Side-chain replacements in a minibinder against SepF

The target was cell division protein SepF from Thermoplasma.

Target sequence: MIMLFKKKADQKKNDGRIKYIDLARYPPENSPEDQKLVKVAEIYTYEDLLDASRFIYNGNILMVDISGVTDEVSSRRILEKCASIGKEINGDVAKVSKNMIMITPNGIKIDREKYRGSMSIV

Starting binder sequence: MAEQVELELKSRVDRREPFNPDVYQMRDKGLVRNELERYFPGVDLVSSSREILERDEDGRPTVVDFRFRIRGPADDIRAVQDAVEEAQ

Structure prediction before any mutation:
Amino acid sequence: MIMLFKKKADQKKNDGRIKYIDLARYPPENSPEDQKLVKVAEIYTYEDLLDASRFIYNGNILMVDISGVTDEVSSRRILEKCASIGKEINGDVAKVSKNMIMITPNGIKIDREKYRGSMSIV
Amino acid sequence: MAEQVELELKSRVDRREPFNPDVYQMRDKGLVRNELERYFPGVDLVSSSREILERDEDGRPTVVDFRFRIRGPADDIRAVQDAVEEAQ
């Protein structure tokens, strides 16, 4: 669970219609400019996707495994959200298999031409 | 129709080294939007902006305030305010 609005003990400055927040940062070492990992997220609900989205916003490649998603409404909602996130970050989004969605950050394109290995005749 | 109220959230990033504020703004905007969608679905992120507070010798930003204007029904906005105070 990501809790960006996590409470601290005690005093903060309030200015009427302005509330100061201390966004819970993902580890300080995970700068969007510095981090390039491939993260695999096995998700079961739409909320799991919202939690996992931090990895793509932090500049990683995100592999979203939806094999555990049991209803078509949730599956469609997840796919649409993945596409929306990809567009927002100027990245790329593709369904790389039946149950696997790949989201890449800006600067990494997903080649839609699939390389196919050959099978020996049996 | 529920009465719509706005609130401005502000977060300071102080890296003690230069950073690209566009990258941080995009990230934080997405994270705030997804947090709202998950926990406060009646609340929308209307806009985001930033103010560069400090720069290094080469003029590169080192301390930046990011602002997020959110909007929703009064009860939902109060819930966000309570959560922010709990998180602070």

All structures and binding effects described here were computed by a predictive model, not measured experimentally.

1. The predicted effect of M26I/F40Y was positive, and this mutant became the incumbent, the best design so far and the parent for further replacements. The starting binder had no reliable placement on SepF. Now I26 in helix 1 rested against target E88 and I89, and loop residue Y40 against target F5. Either nonpolar contact may have helped settle the complex.

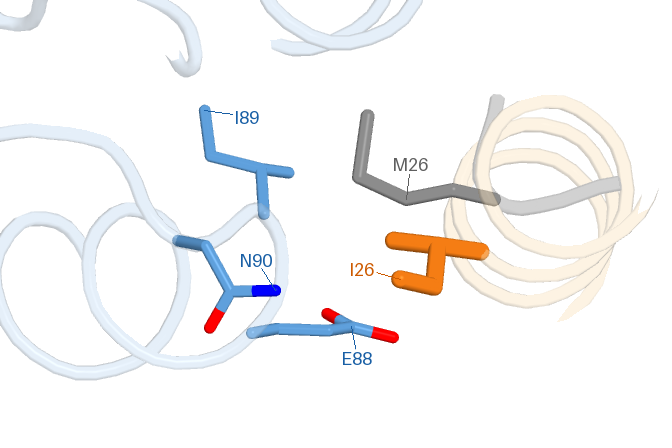
M26I near target E88, I89 and N90, with the old side chain gray, the new orange and target residues blue. In every panel, a dashed line is a polar contact in that particular model; the description keeps to bonds found in a majority of the models.

2. K10A/Y24E/Y39R outperformed the incumbent in silico and replaced it. The pose shifted. In strand 1, A10 kept the backbone hydrogen bonds to target K19 and I21; lysine's hydrogen bond to target Y20 disappeared, but binder R12 formed one. In helix 1, R39 gave up most of tyrosine's packing on target M1 and M3, while E24 traded marginal contacts for a salt bridge with target R25, a plausible contributor to the gain.

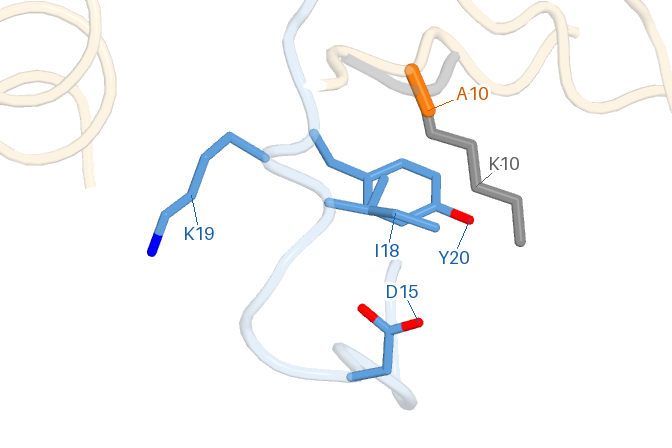
K10A beside target I18, K19 and Y20.

3. With L31F/E37Q, the modelled interface deteriorated sharply. No dependable pose remained. In helix 1, L31 had fitted against target L23, R54 and Y57, while E37 had hydrogen-bonded to target Y46 and paired with target K81. Excess bulk, the lost charge or both could have been responsible.

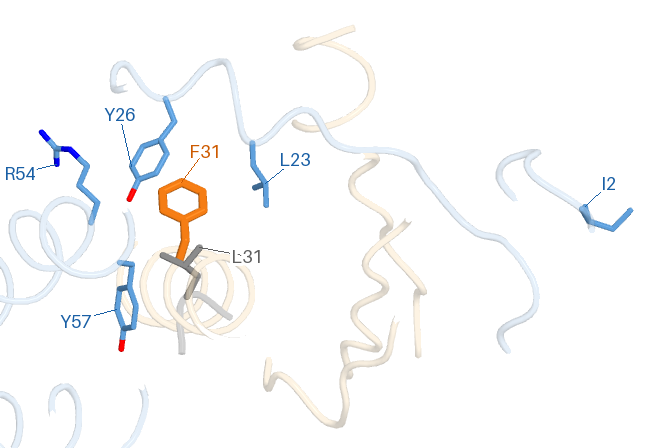
L31F among target L23, R54 and Y57.

4. Mutant E24D/D65F/A83L underperformed in silico. The shorter D24 lost the salt bridge to target R25, presumably for lack of reach. In strand 3, F65 still lay against target Y20 but could not reproduce aspartate's hydrogen bond, and binder R12 lost its bond to that tyrosine too. Position 83 in helix 2 remained without stable contacts.

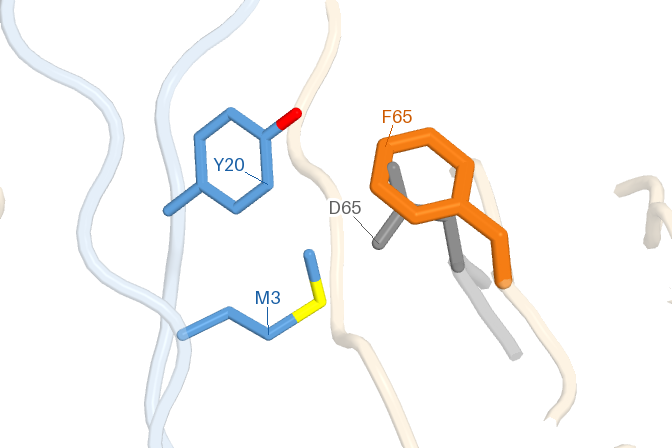
D65F with target M3 and Y20.

5. R27F/G30N/L31F had a strongly negative predicted effect, and the binder could no longer be placed reliably. These helix 1 positions had all bordered target Y57, G30 only lightly, so the new side chains may have crowded it. L31F recurred from mutant 3, making it a suspect without isolating it.

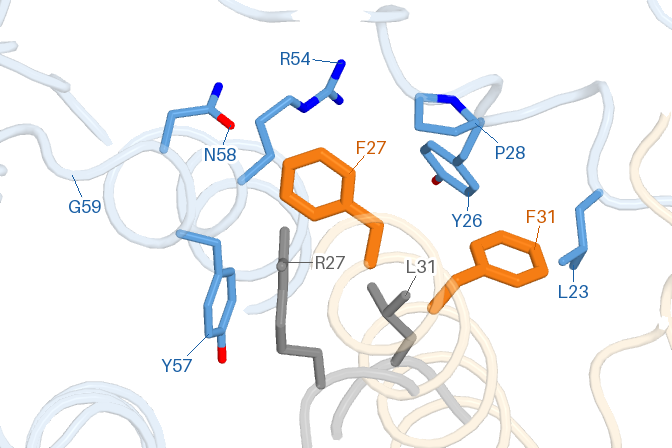
L31F and R27F near target L23, R54, Y57 and N58.

6. The modelled interface deteriorated greatly with A10H/I26R/A87E. H10 kept its backbone bonds and reached target I18, but binder E8 lost its hold on target I18 and K19, suggesting disturbed strand pairing. R26 bonded to the backbone of target E88 but lacked isoleucine's contact with target I89. In helix 2, E87 lost a backbone bond to target K7.

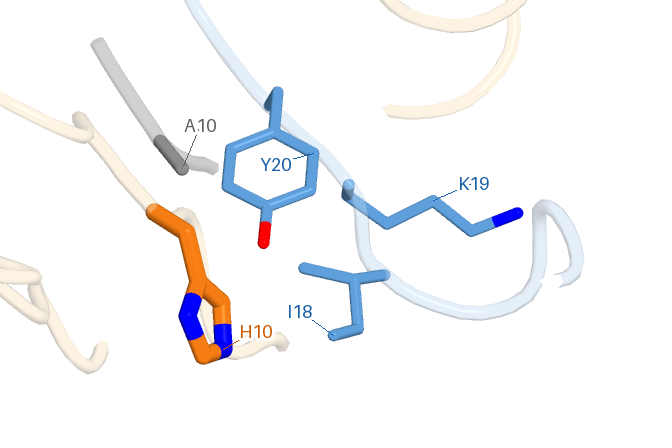
A10H beside target I18, K19 and Y20.

7. For D14E/R27Y, the predicted effect was positive, and both replacements were carried forward. R27 had held a positive charge near target K36. Tyrosine removed that likely repulsion and extended the packing from target Y57 and N58 to G59 and I89, while binder N34 gained a hydrogen bond to target Y57. Position 14 had no stable contact either way, although its contribution was not separated.

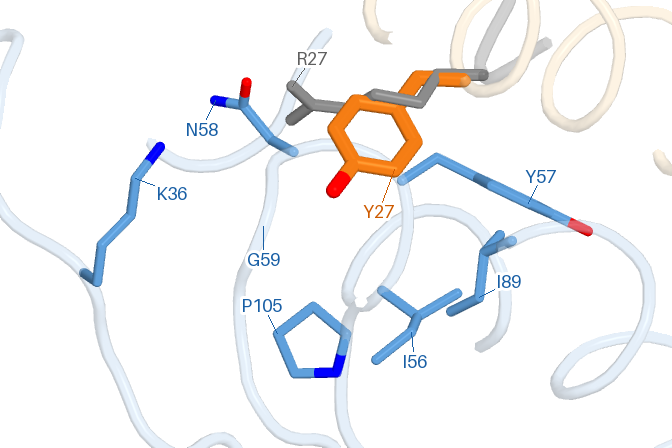
R27Y with target K36, Y57, N58, G59 and I89.

8. S11Y/E24M underperformed the new incumbent by a wide margin in silico. In strand 1, Y11 contacted target I21 as well as L23, but neutral M24 could not maintain the salt bridge to target R25. The pose moved, and binder R12 and D65 lost their hydrogen bonds to target Y20. These losses apparently outweighed the added packing.

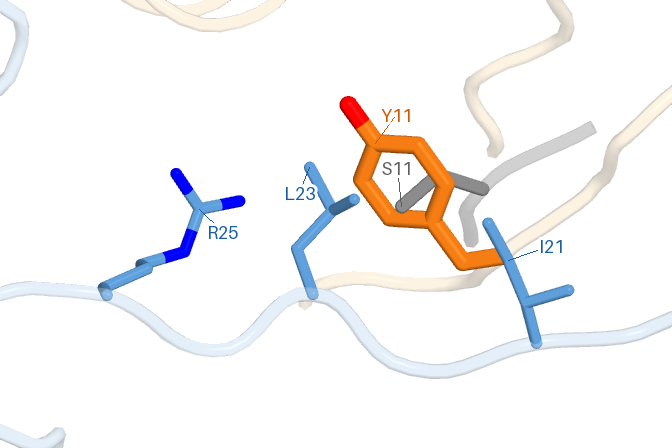
S11Y near target I21, L23 and R25.

9. The predicted effect of A10H/D44E/A87E was strongly negative. As in mutant 6, H10 reached target I18 while binder E8 came away from target I18 and K19. E87 lost alanine's faint contacts with target F5 through K8, and position 44 in strand 2 stayed outside the interface. The repetition implicated the shared replacements without distinguishing between them.

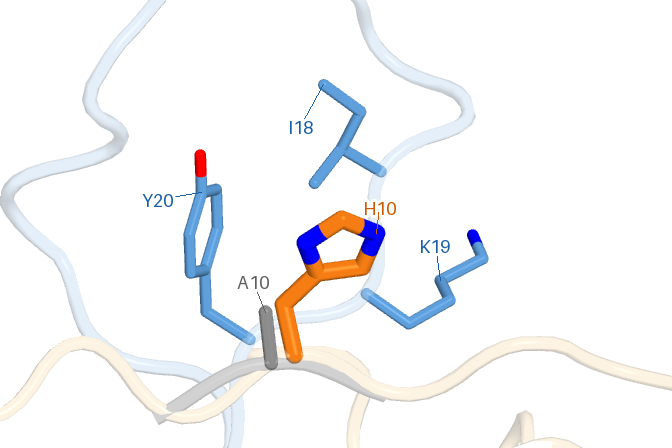
A10H facing target I18, K19 and Y20.

10. With E8M/R38V, the modelled interface deteriorated. M8 preserved glutamate's contacts along strand 1. In helix 1, V38 still touched target L50 but lost arginine's packing and salt bridge with target D51, the likelier cost. Binder N34 also lost its hydrogen bond to target Y57.

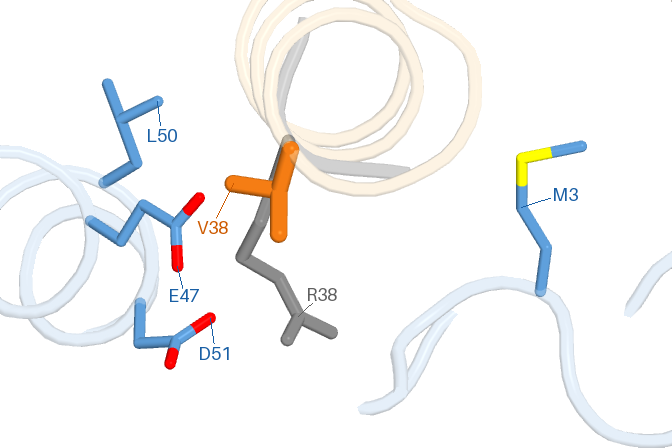
R38V near target E47, L50 and D51.

11. L9H/E37K/E86W underperformed severely in silico and yielded no trustworthy pose. E37K reversed a charge that had complemented target K81, and L9H put a polar ring where leucine had met target I21. Either seemed more disruptive than replacing E86, which had only grazed target K7.

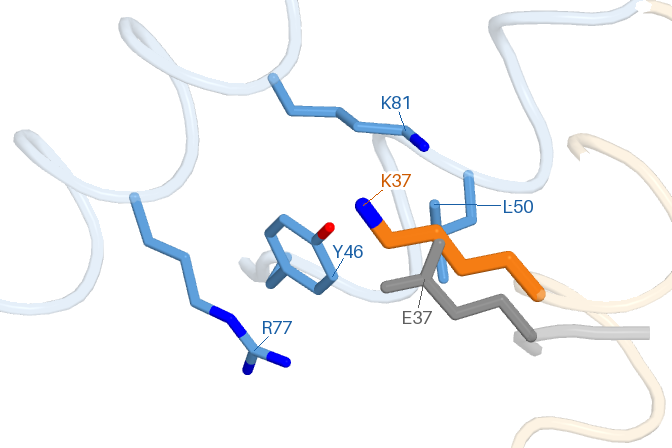
E37K, overlaid on the incumbent's pose, with target Y46, L50, R77 and K81.

12. A large negative predicted effect followed L7M/L31D/Y40L, leaving the binding arrangement uncertain. L31 had lain against target L4, R54 and Y57, where a short, charged side chain would probably be costly to bury. Y40's packing against target I2 and L7's slight contact with target R17 and K19 may also have suffered.

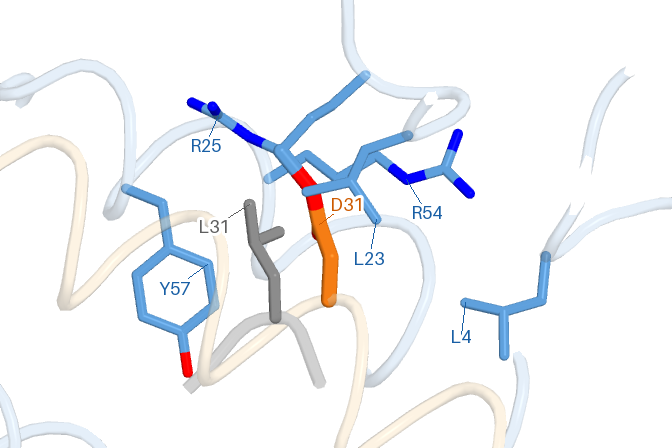
L31D among target L4, L23, R54 and Y57.

13. The modelled interface of L31Q/A87Q deteriorated markedly. Q31 retained target L4 and Y57 and bonded to the backbone of target A24, but lost target R54. Binder N34 lost its bond to target Y57, while Q87 packed more closely than alanine on target F5 and K6. These mixed changes did not clearly explain so large a decline.

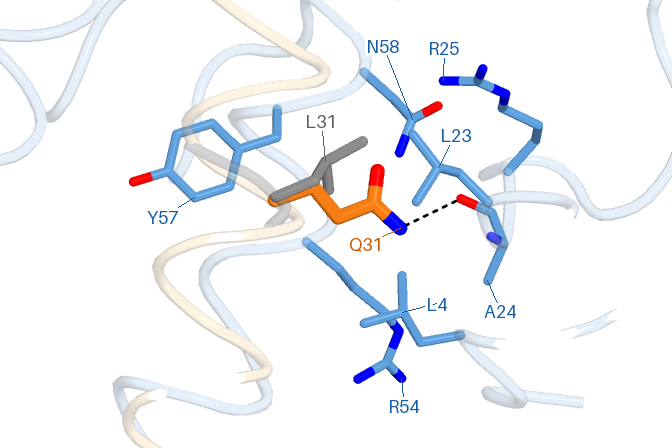
L31Q with target L4, A24, R54 and Y57.

14. A10L/L31E/E37M heavily underperformed the incumbent in silico, and no credible pose emerged. The mutant added bulk beside target Y20, introduced charge against target Y57 and removed the carboxylate paired with target K81. Any of these could have contributed.

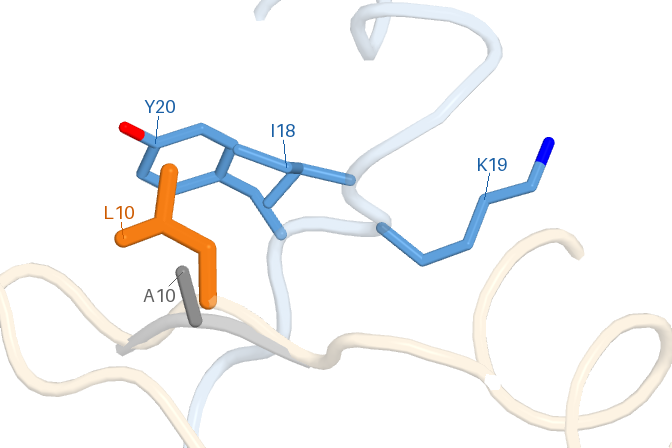
A10L, overlaid on the incumbent's pose, beside target I18, K19 and Y20.

15. With L7F/E8R/E85D, the modelled interface improved, and the mutant became the incumbent. Where leucine had only brushed the target, F7 lay across target R17, I18 and K19. R8 kept the backbone bond to target K19 and added one to target R17, suggesting longer strand pairing. In helix 2, D85 preserved the salt bridge with target K19.

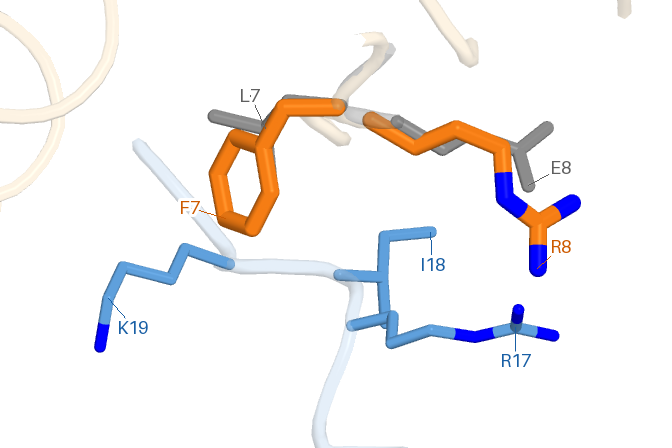
E8R and L7F alongside target R17, I18 and K19.

16. For F7L/A10K/N34D, the predicted effect was strongly negative. L7 lost the ring's contacts with target R17 and I18. K10 hydrogen-bonded to target Y20, while binder R12 lost contact with it. In helix 1, D34 kept bonds to target S53 and Y57 and turned a hydrogen bond with target K81 into a salt bridge. That seemingly favorable change could not be judged apart from the strand losses.

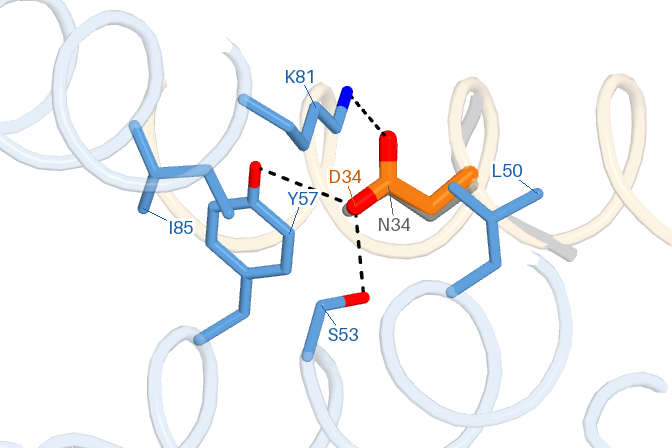
N34D among target L50, S53, Y57 and K81.

Mutant 15 was the best design overall. It combined the replacements of mutants 1, 2, 7 and 15, far outperformed the starting binder in silico and had a confidently predicted interface.

Final binder sequence: MAEQVEFRLASRVERREPFNPDVEQIYDKGLVRNELERRYPGVDLVSSSREILERDEDGRPTVVDFRFRIRGPADDIRAVQDAVDEAQ

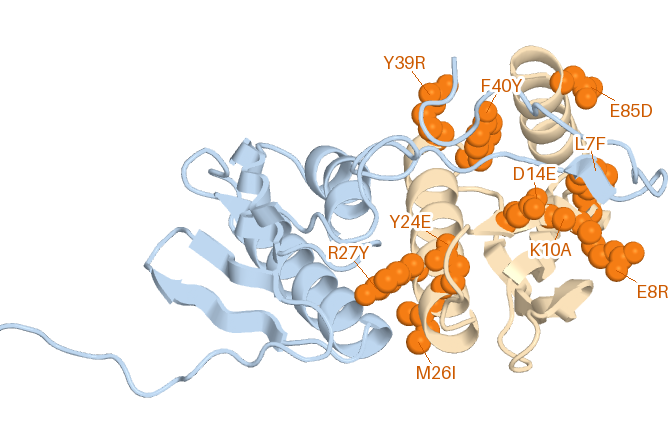
The final complex, with the target pale blue, the binder pale orange and side chains that differ from the start as orange spheres.

The predictions favored a binder whose strand 1 paired with the target backbone from R17 to I21. That strand did best with an aromatic residue at 7, a hydrophobic one at 9 and alanine at 10, with binder R12 and D65 hydrogen-bonding to target Y20. In helix 1, the preferred packing came from isoleucine at 26, tyrosine at 27 and leucine at 31, near target I89 and Y57, supported by hydrogen bonds from binder N34. Complementary charges completed the interface: binder E24, E37, R38 and D85 met target R25, K81, D51 and K19, respectively.

The predictions disfavored mutants that broke those salt bridges, enlarged binder positions 10, 11 or 87, or put aromatic, polar or acidic side chains at 31. Because every mutant combined replacements, these preferences for individual positions remained inferences.